Researcher: The target is a DUF6036 domain-containing protein from Listeriaceae: MILDQDVDFLTIILEELNAEMAENNVYADVILIGGLLGKYLLKDEFRETIDIDFMVKEVVNDSSFRKVLAKFYIDEVTVIEIPPPEEIKFAETLRFSNLNVHIPTIEYFALSKLFSTRQKDEEDLKETGILKHSNIPELVNMIDDYKDYVLNPNNKDYNFHNFDDYLQIHGI

The starting design is a helical minibinder: SEREREKMKLIVMFAAKKALRLAAEASGMEEEFERYMEEGGYEEIRRALSGMSLEELRELRKKLDSRIEELEEFLAQ

This is the structural model for those sequences.
């Protein structure tokens, strides 16, 4: 089934989004985040999802961009705490005429879930291939570095406090 | 064409998810919506659309757009 391949799903939607942006003289430079990023990076080692979320780096014609996103039922994410958008390293960039979609590295994807307090993000760390595909020494250093970015790094709800447990689950 | 039908199915799945989320917000049932989506809601939506023609999908999208607009107006009060 065409909808069973989330990579195909993403490509189809991005092509349609780009065509609509071109028709409306909109340009955007965005970062893919959330569930479809996970499916793109990990394929069958990630859960099934239709979540598509962007962080916007730059936009030309913002009001028209928001109308275009609404036609595709996409909610723009404008603020995340960790990692800051300007510090995210990209594994690749998908380039279209009016849209650039930056794909974060698996380590930055993992980091976003480690610095989350949400149960769903913990489940992803435990049950998907995120940590198995991550450079663990690099991720350890990133956790230490990014603790300085949060106001209360001792908040016990942050998933990174359980990082060693997650590694043990995957036999790492 | 079959490609156009598949594209419209994807778009309608997004519309349906948004309508369900807004309905859940309007009734204070956001956690139940999240659980529904995790427990097979995506597959239920996909299956409901699987036999629809391109024209049926376009009509459903219009109905979903109207519902979304109503819910957004309600939530903005």
């Amino acid at each position: 089934m065409i909808l069973d391949q989330d990579v195909d799903f993403l490509t189809i939607i991005l092509e349609e989004l780009n065509a609509e942006m071109a028709e409306n003289n909109v340009y955007a430079d965005v970062i893919l985040i959330g569930g479809l990023l996970g499916k793109y990076l990990l394929k069958d080692e990630f859960r099934e999802t239709i979540d598509i979320d962007f962080m916007v780096k730059e936009v030309v014609n913002d009001s028209s961009f928001r109308k275009v996103l609404a036609k595709f039922y996409i909610d723009e994410v404008t603020v995340i705490e960790i990692p800051p958008p300007e510090e995210i390293k990209f594994a690749e960039t998908l380039r279209f005429s009016n849209l650039n979609v930056h794909i974060p590295t698996i380590e930055y994807f993992a980091l976003s879930k480690l610095f989350s307090t949400r149960q769903k993000d913990e489940e992803d760390l435990k049950e998907t291939g995120i940590l198995k595909h991550s450079n663990i020494p690099e991720l350890v250093n990133m956790i230490d570095d990014y603790k300085d970015y949060v106001l209360n790094p001792n908040n016990k709800d942050y998933n990174f406090h359980n990082f060693d447990d997650y590694l043990q689950i995957h036999g790492i | 064409s079959e490609r156009e039908r598949e594209k419209m199915k994807l778009i309608v799945m997004f519309a349906a998810k948004k309508a369900l989320r807004l309905a859940a917000e309007a009734s204070g049932m956001e956690e139940e919506f999240e659980r529904y989506m995790e427990e097979g809601g995506y597959e239920e939506i996909r299956r409901a659309l699987s036999g629809m023609s391109l024209e049926e999908l376009r009509e459903l999208r219009k109905k979903l757009d109207s519902r979304i607009e109503e819910l957004e107006e309600f939530l903005a009060q």

What is the site like?

Modeller: The target offers hydrophobic side chains, including Ile2, Leu3, Phe9, Ile12, Ile50 and Tyr73, among acidic ones such as Glu16, Glu48, Asp51, Asp75 and Glu123. The binder's first helix lies across this surface, with its other helices alongside. All structures and outcomes here are computed, with no binding measured.

Researcher: Taking the best design so far as each trial's parent, what does Ala15Ile do?

Modeller: It comes out far behind in the prediction and is dropped. Ala15, in the first helix, sits against target Tyr73, and with isoleucine the complex has no reliable placement. A branched side chain probably cannot fit where a methyl group does.

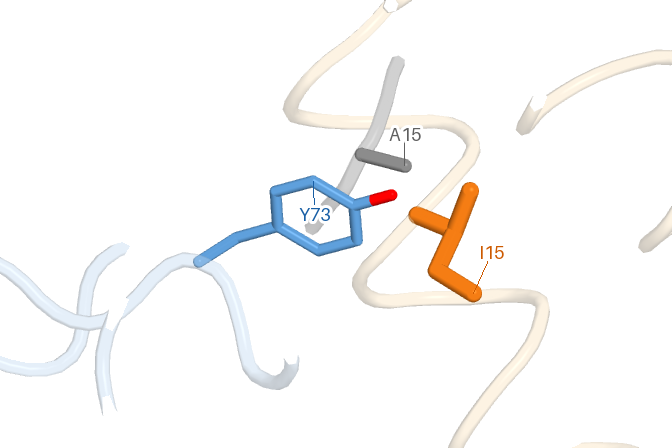
Ala15Ile beside target Tyr73, with the old side chain gray, the new one orange and target residues blue. The close-ups each come from a single predicted structure, whose polar contacts are dashed; only those that persist from model to model count as bonds in the text.

Researcher: What about Ala15Leu with Glu38Leu and Glu43Gly?

Modeller: Predicted binding is much weaker, again without a trustworthy pose, so the parent stays. Binder Glu38 lay near target Glu123, and binder Glu43 had no consistent partner. Crowding at position 15 would fit both trials, though the other edits may contribute.

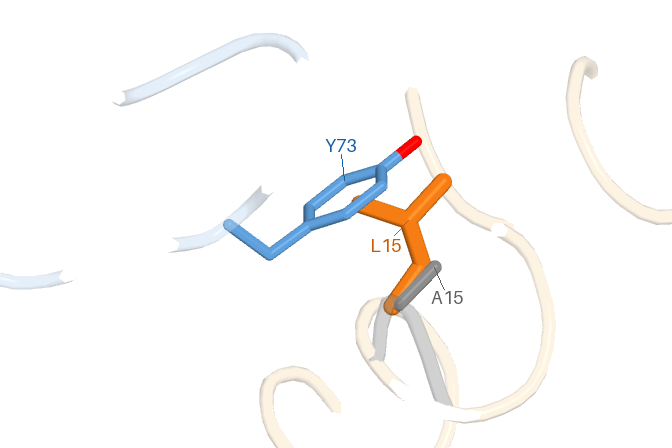
Ala15Leu near target Tyr73, with the variant laid onto the parent's pose.

Researcher: And Arg3Trp with Tyr42Arg?

Modeller: The pair underperforms in silico and is discarded. Binder position 3 goes from grazing target Glu15 to resting on Ile12. In the third helix, Tyr42 lay against target Glu48 and Ile50, whereas arginine meets Thr49 and Ile50. Binder Ile11 also loses target Tyr73. A charged group may suit Ile50 poorly, but neither edit is isolated.

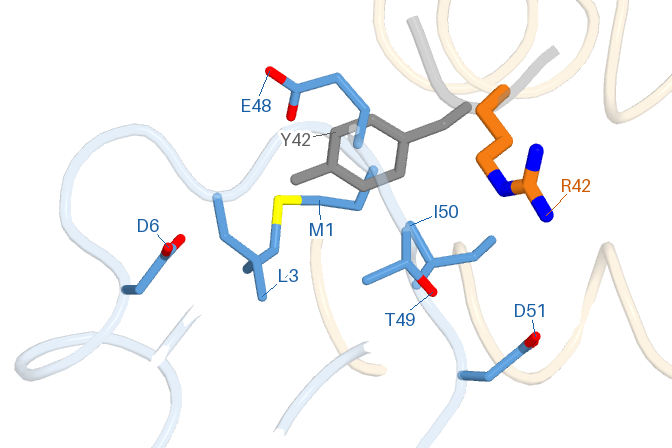
Tyr42Arg near target Glu48, Thr49 and Ile50.

Researcher: How do Lys17Arg, Tyr42Leu and Glu43Arg fare?

Modeller: Together they come out ahead in the prediction and form the new parent. Arg17 keeps the lysine's contact with target Ile50 and salt bridge to Asp51. Leu42 covers target Glu48, Thr49 and Ile50, while Arg43 makes a salt bridge to Glu48 where glutamate had no partner. Binder Phe14 loses target Phe9. Better charge matching is a plausible cause, though the credit is shared.

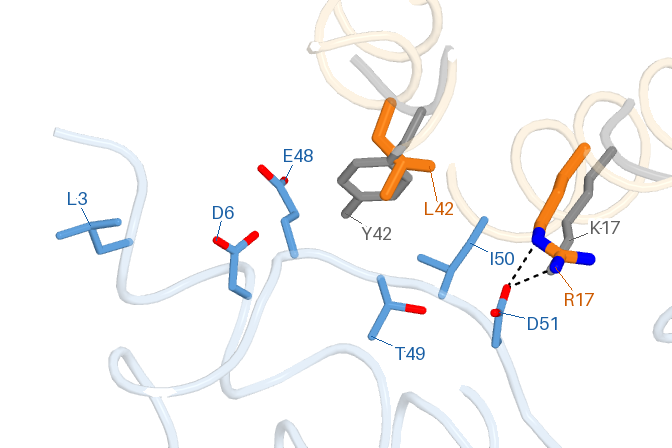
Tyr42Leu and Lys17Arg around target Glu48, Thr49, Ile50 and Asp51.

Researcher: What happens with Lys18Pro?

Modeller: It is computed to be strongly unfavorable and is not kept. Lys18 lay along target Tyr73 and paired with Asp75, and the proline variant yields no dependable pose. Proline removes the charge and lacks the backbone NH that a helix needs, so it probably disturbs the main binding helix too.

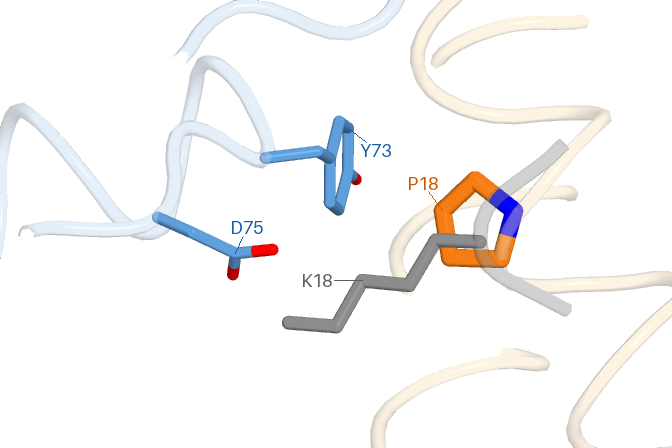
Lys18Pro beside target Tyr73 and Asp75.

Researcher: What does Glu72Asn change?

Modeller: The prediction is about level, so the parent stands. Glu72, in the fourth helix, sat near the like charge of target Asp75, and asparagine finds no lasting partner. That repulsion apparently costs little.

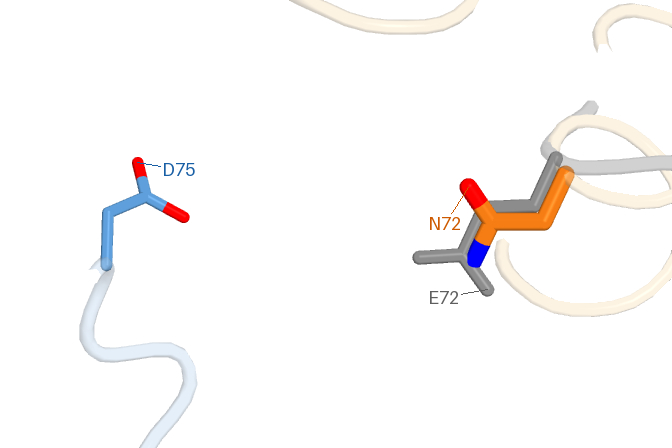
Glu72Asn near target Asp75.

Researcher: And Phe14Met?

Modeller: Predicted binding is stronger, and the edit is carried forward. In the first helix, Phe14 touched target Ile13, Ile50, Ile52 and Tyr73. Methionine keeps Ile13 and Tyr73, gives up the other two and reaches Phe9. A flexible hydrophobic chain may fit this pocket better than a rigid ring.

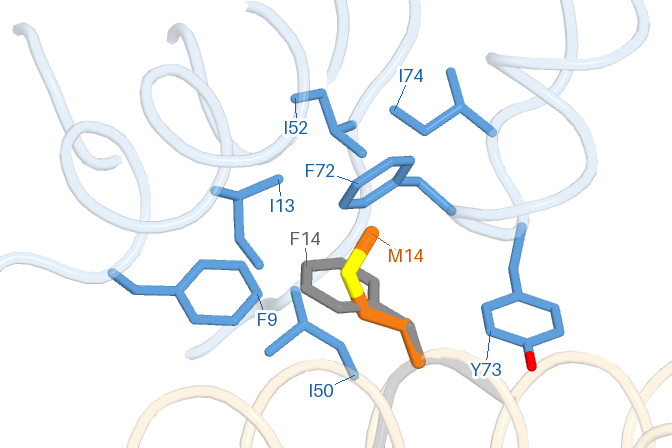
Phe14Met among target Phe9, Ile13, Ile50, Ile52 and Tyr73.

Researcher: What about the charge reversals Glu38Arg and Arg46Asp?

Modeller: They outperform the parent in silico, and both are kept. In the second helix, Glu38 paired with target Lys120 but lay near Glu123. Arginine forms salt bridges with target Glu123, Asp124 and Glu127, despite approaching the target's positive Arg47. Binder position 46 gives up target Gln5 and a salt bridge to Glu48, with no stable replacement. Matching the acidic cluster looks the likelier benefit, but the edits come together.

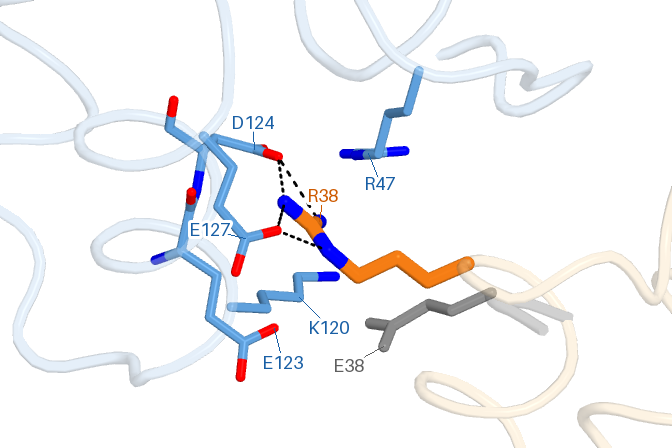
Glu38Arg near target Arg47, Lys120, Glu123, Asp124 and Glu127.

Researcher: How about Arg61Leu with Asp65Gly?

Modeller: Predicted binding is essentially unchanged, and neither is adopted. In the fourth helix, both original residues hydrogen-bonded to target Tyr73, and Arg61 also to the backbone of Lys71. Leucine simply rests on Tyr73, and glycine hardly reaches it. Elsewhere, binder Met14 loses Tyr73, binder Lys7 switches from target Glu16 to Glu20, and binder Arg3 and Lys9 pick up Glu16 and Ile2 respectively. The hydrogen bonds seem dispensable, or these shifts compensate.

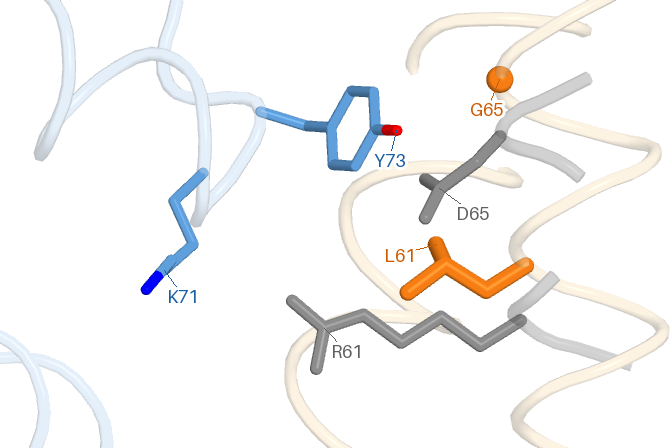
Arg61Leu and Asp65Gly beside target Lys71 and Tyr73.

Researcher: What do Glu6Leu and Lys9His do?

Modeller: The pair is computed to be favorable and joins the parent. The original residues, early in the first helix, only brushed the target's N-terminal stretch. Leu6 now nestles against target Ile2 and Val7, and His9 against Ile2. Binder Leu42 gains target Leu3, and binder Arg43 gains Met1 and Leu3, although the binder's Ile11 and Arg38 lose packing with target Tyr73 and Arg47 respectively. Less charged side chains plausibly suit this hydrophobic stretch.

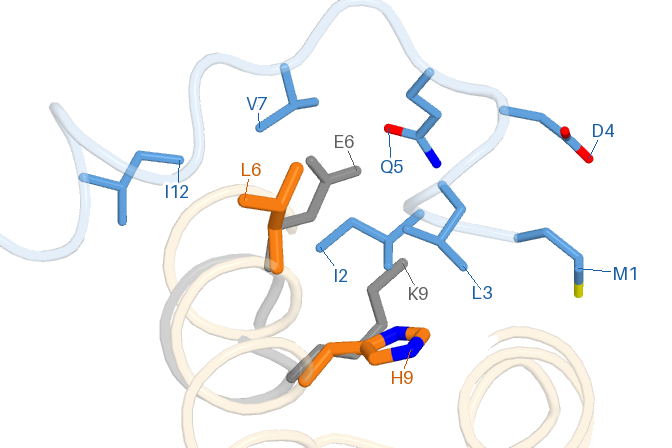
Glu6Leu and Lys9His near target Met1, Ile2, Leu3 and Val7.

Researcher: And the binder's Arg47Ser with Arg61Phe?

Modeller: That variant falls far behind in the prediction and is set aside. Serine still touches target Met1, as arginine did. Phe61 lies against target Tyr73 but loses the hydrogen bonds to it and Lys71. Binder Met13 loses target Leu3 and binder Asp65 loses packing on Tyr73, while binder Leu6 gains Ile12. Leu61 lacked those hydrogen bonds too, so the ring's bulk or the serine may be responsible.

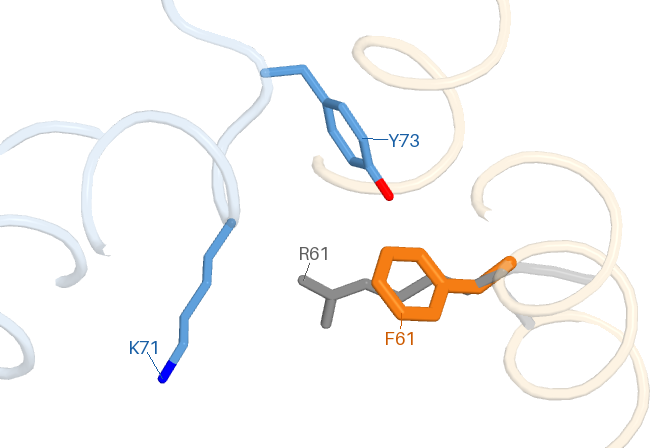
Arg61Phe beside target Lys71 and Tyr73.

Researcher: What comes of Glu34Gln and Ser50Asp?

Modeller: They roughly tie in silico, leaving the parent in place. Gln34 stays against target Lys120 without the glutamate's salt bridge. Binder Asp50, like serine, touches target Met1 and hydrogen-bonds to its backbone. Both positions appear to tolerate these polar substitutes.

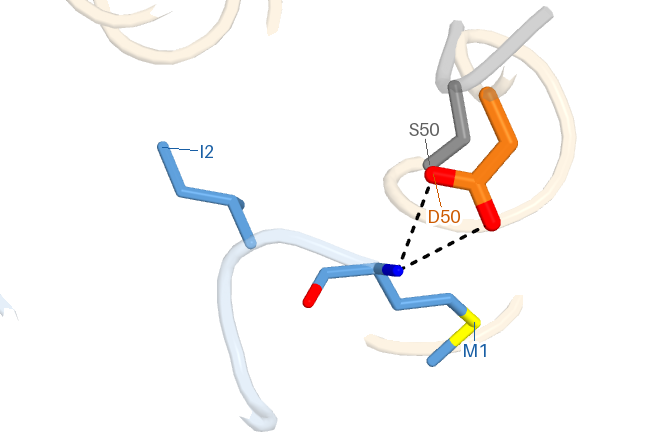
Ser50Asp near target Met1 and Ile2.

Researcher: What if Arg17Lys and Asp46Arg restore the starting residues?

Modeller: Predicted binding is weaker, so both reversions are dropped. Lys17 keeps target Ile50 and the Asp51 salt bridge, though it no longer packs against Asp51. In this parent, Asp46 lies against target Met1, Ile2 and Leu3 and hydrogen-bonds to the backbone of the latter two. Arginine trades all that for salt bridges to target Asp6 and Glu48. The binder's Met13, Glu34 and Arg38 also lose contacts with target Ile2, Lys120 and Glu127 respectively. I infer that holding the target's N-terminus matters more than the new bridges, though position 17 may contribute.

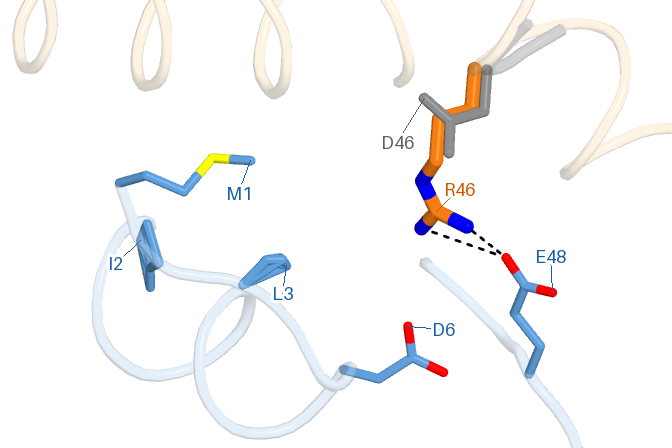
Asp46Arg among target Met1, Ile2, Leu3, Asp6 and Glu48.

Researcher: How do Arg43Met and Asp65Ile compare?

Modeller: They underperform by a wide margin in silico and are discarded. Met43 still meets target Met1 and Leu3 but cannot form arginine's salt bridges to Asp4 and Glu48. Ile65 touches target Tyr73 without the hydrogen bond. Binder Met13 loses target Ile2, while the binder's Leu6, Met14 and Arg38 gain packing. Since Gly65 was tolerated alongside Leu61, the lost bridges or isoleucine's bulk are the likelier causes.

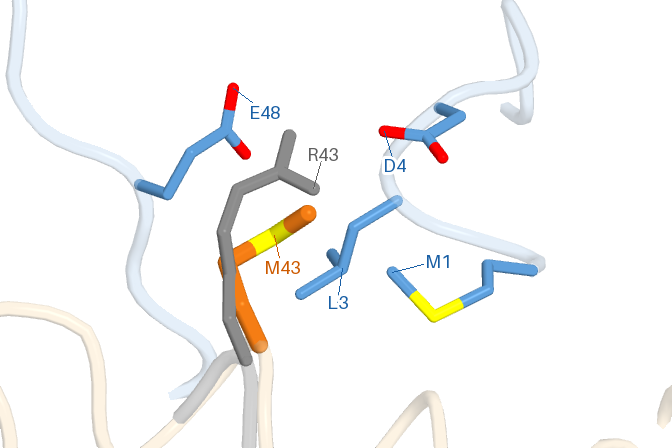
Arg43Met near target Met1, Leu3, Asp4 and Glu48.

Researcher: And Ile68Lys?

Modeller: The prediction barely moves, so Ile68 remains. Both side chains, from the fourth helix, lean on target Tyr73, with lysine's hydrocarbon stem probably standing in for isoleucine.

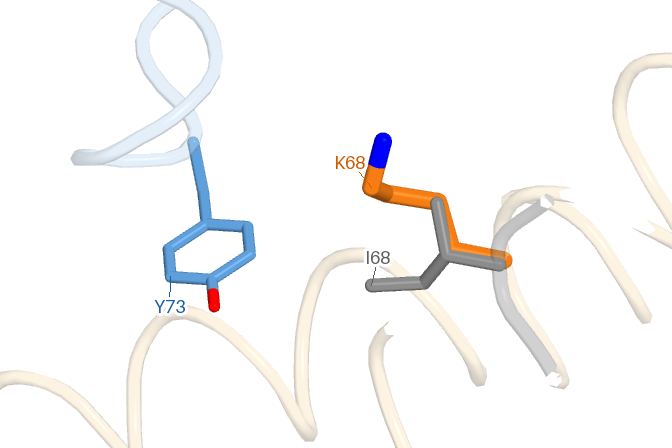
Ile68Lys beside target Tyr73.

Researcher: Which design is best overall?

Modeller: It carries Glu6Leu, Lys9His, Phe14Met, Lys17Arg, Glu38Arg, Tyr42Leu, Glu43Arg and Arg46Asp. Its interface is modelled confidently, and it comes out far ahead of the start in the prediction: SERERLKMHLIVMMAARKALRLAAEASGMEEEFERYMREGGLREIDRALSGMSLEELRELRKKLDSRIEELEEFLAQ

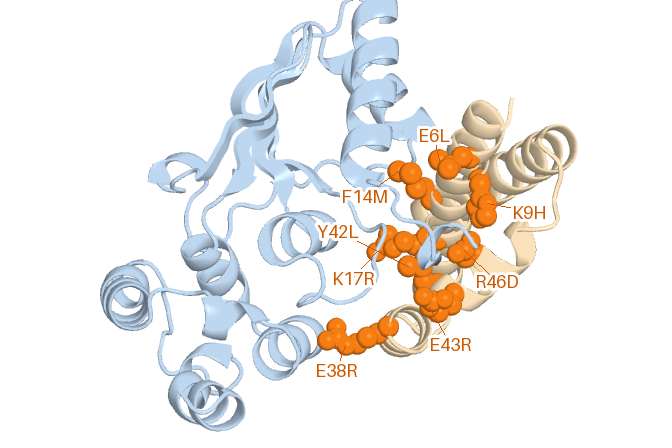
The final complex, with the target pale blue, the binder pale orange and side chains that differ from the start as orange spheres.

Researcher: So what does this target want from a binder?

Modeller: The predictions favor a hydrophobic face on the first helix, with Leu6, Leu10, Met13 and flexible Met14 covering the target's N-terminal helices, and small Ala15 against target Tyr73. Around it they favor positive side chains facing acids: binder Lys7 at Glu16, Arg17 at Asp51, Lys18 and Arg21 at Asp75, Arg38 at the Glu123 cluster, and Arg43 at Asp4 and Glu48. Binder Leu42 covers target Ile50, while binder His9 and Asp46 hold the target's N-terminus, the aspartate through backbone hydrogen bonds. Many of these preferences rest on combined edits or on contacts alone.

The predictions argue against bulk at binder position 15 and proline at 18. More tentatively, they disfavor arginine at 42 or 46, losing the charge at 43, and phenylalanine at 61 or isoleucine at 65 beside target Tyr73.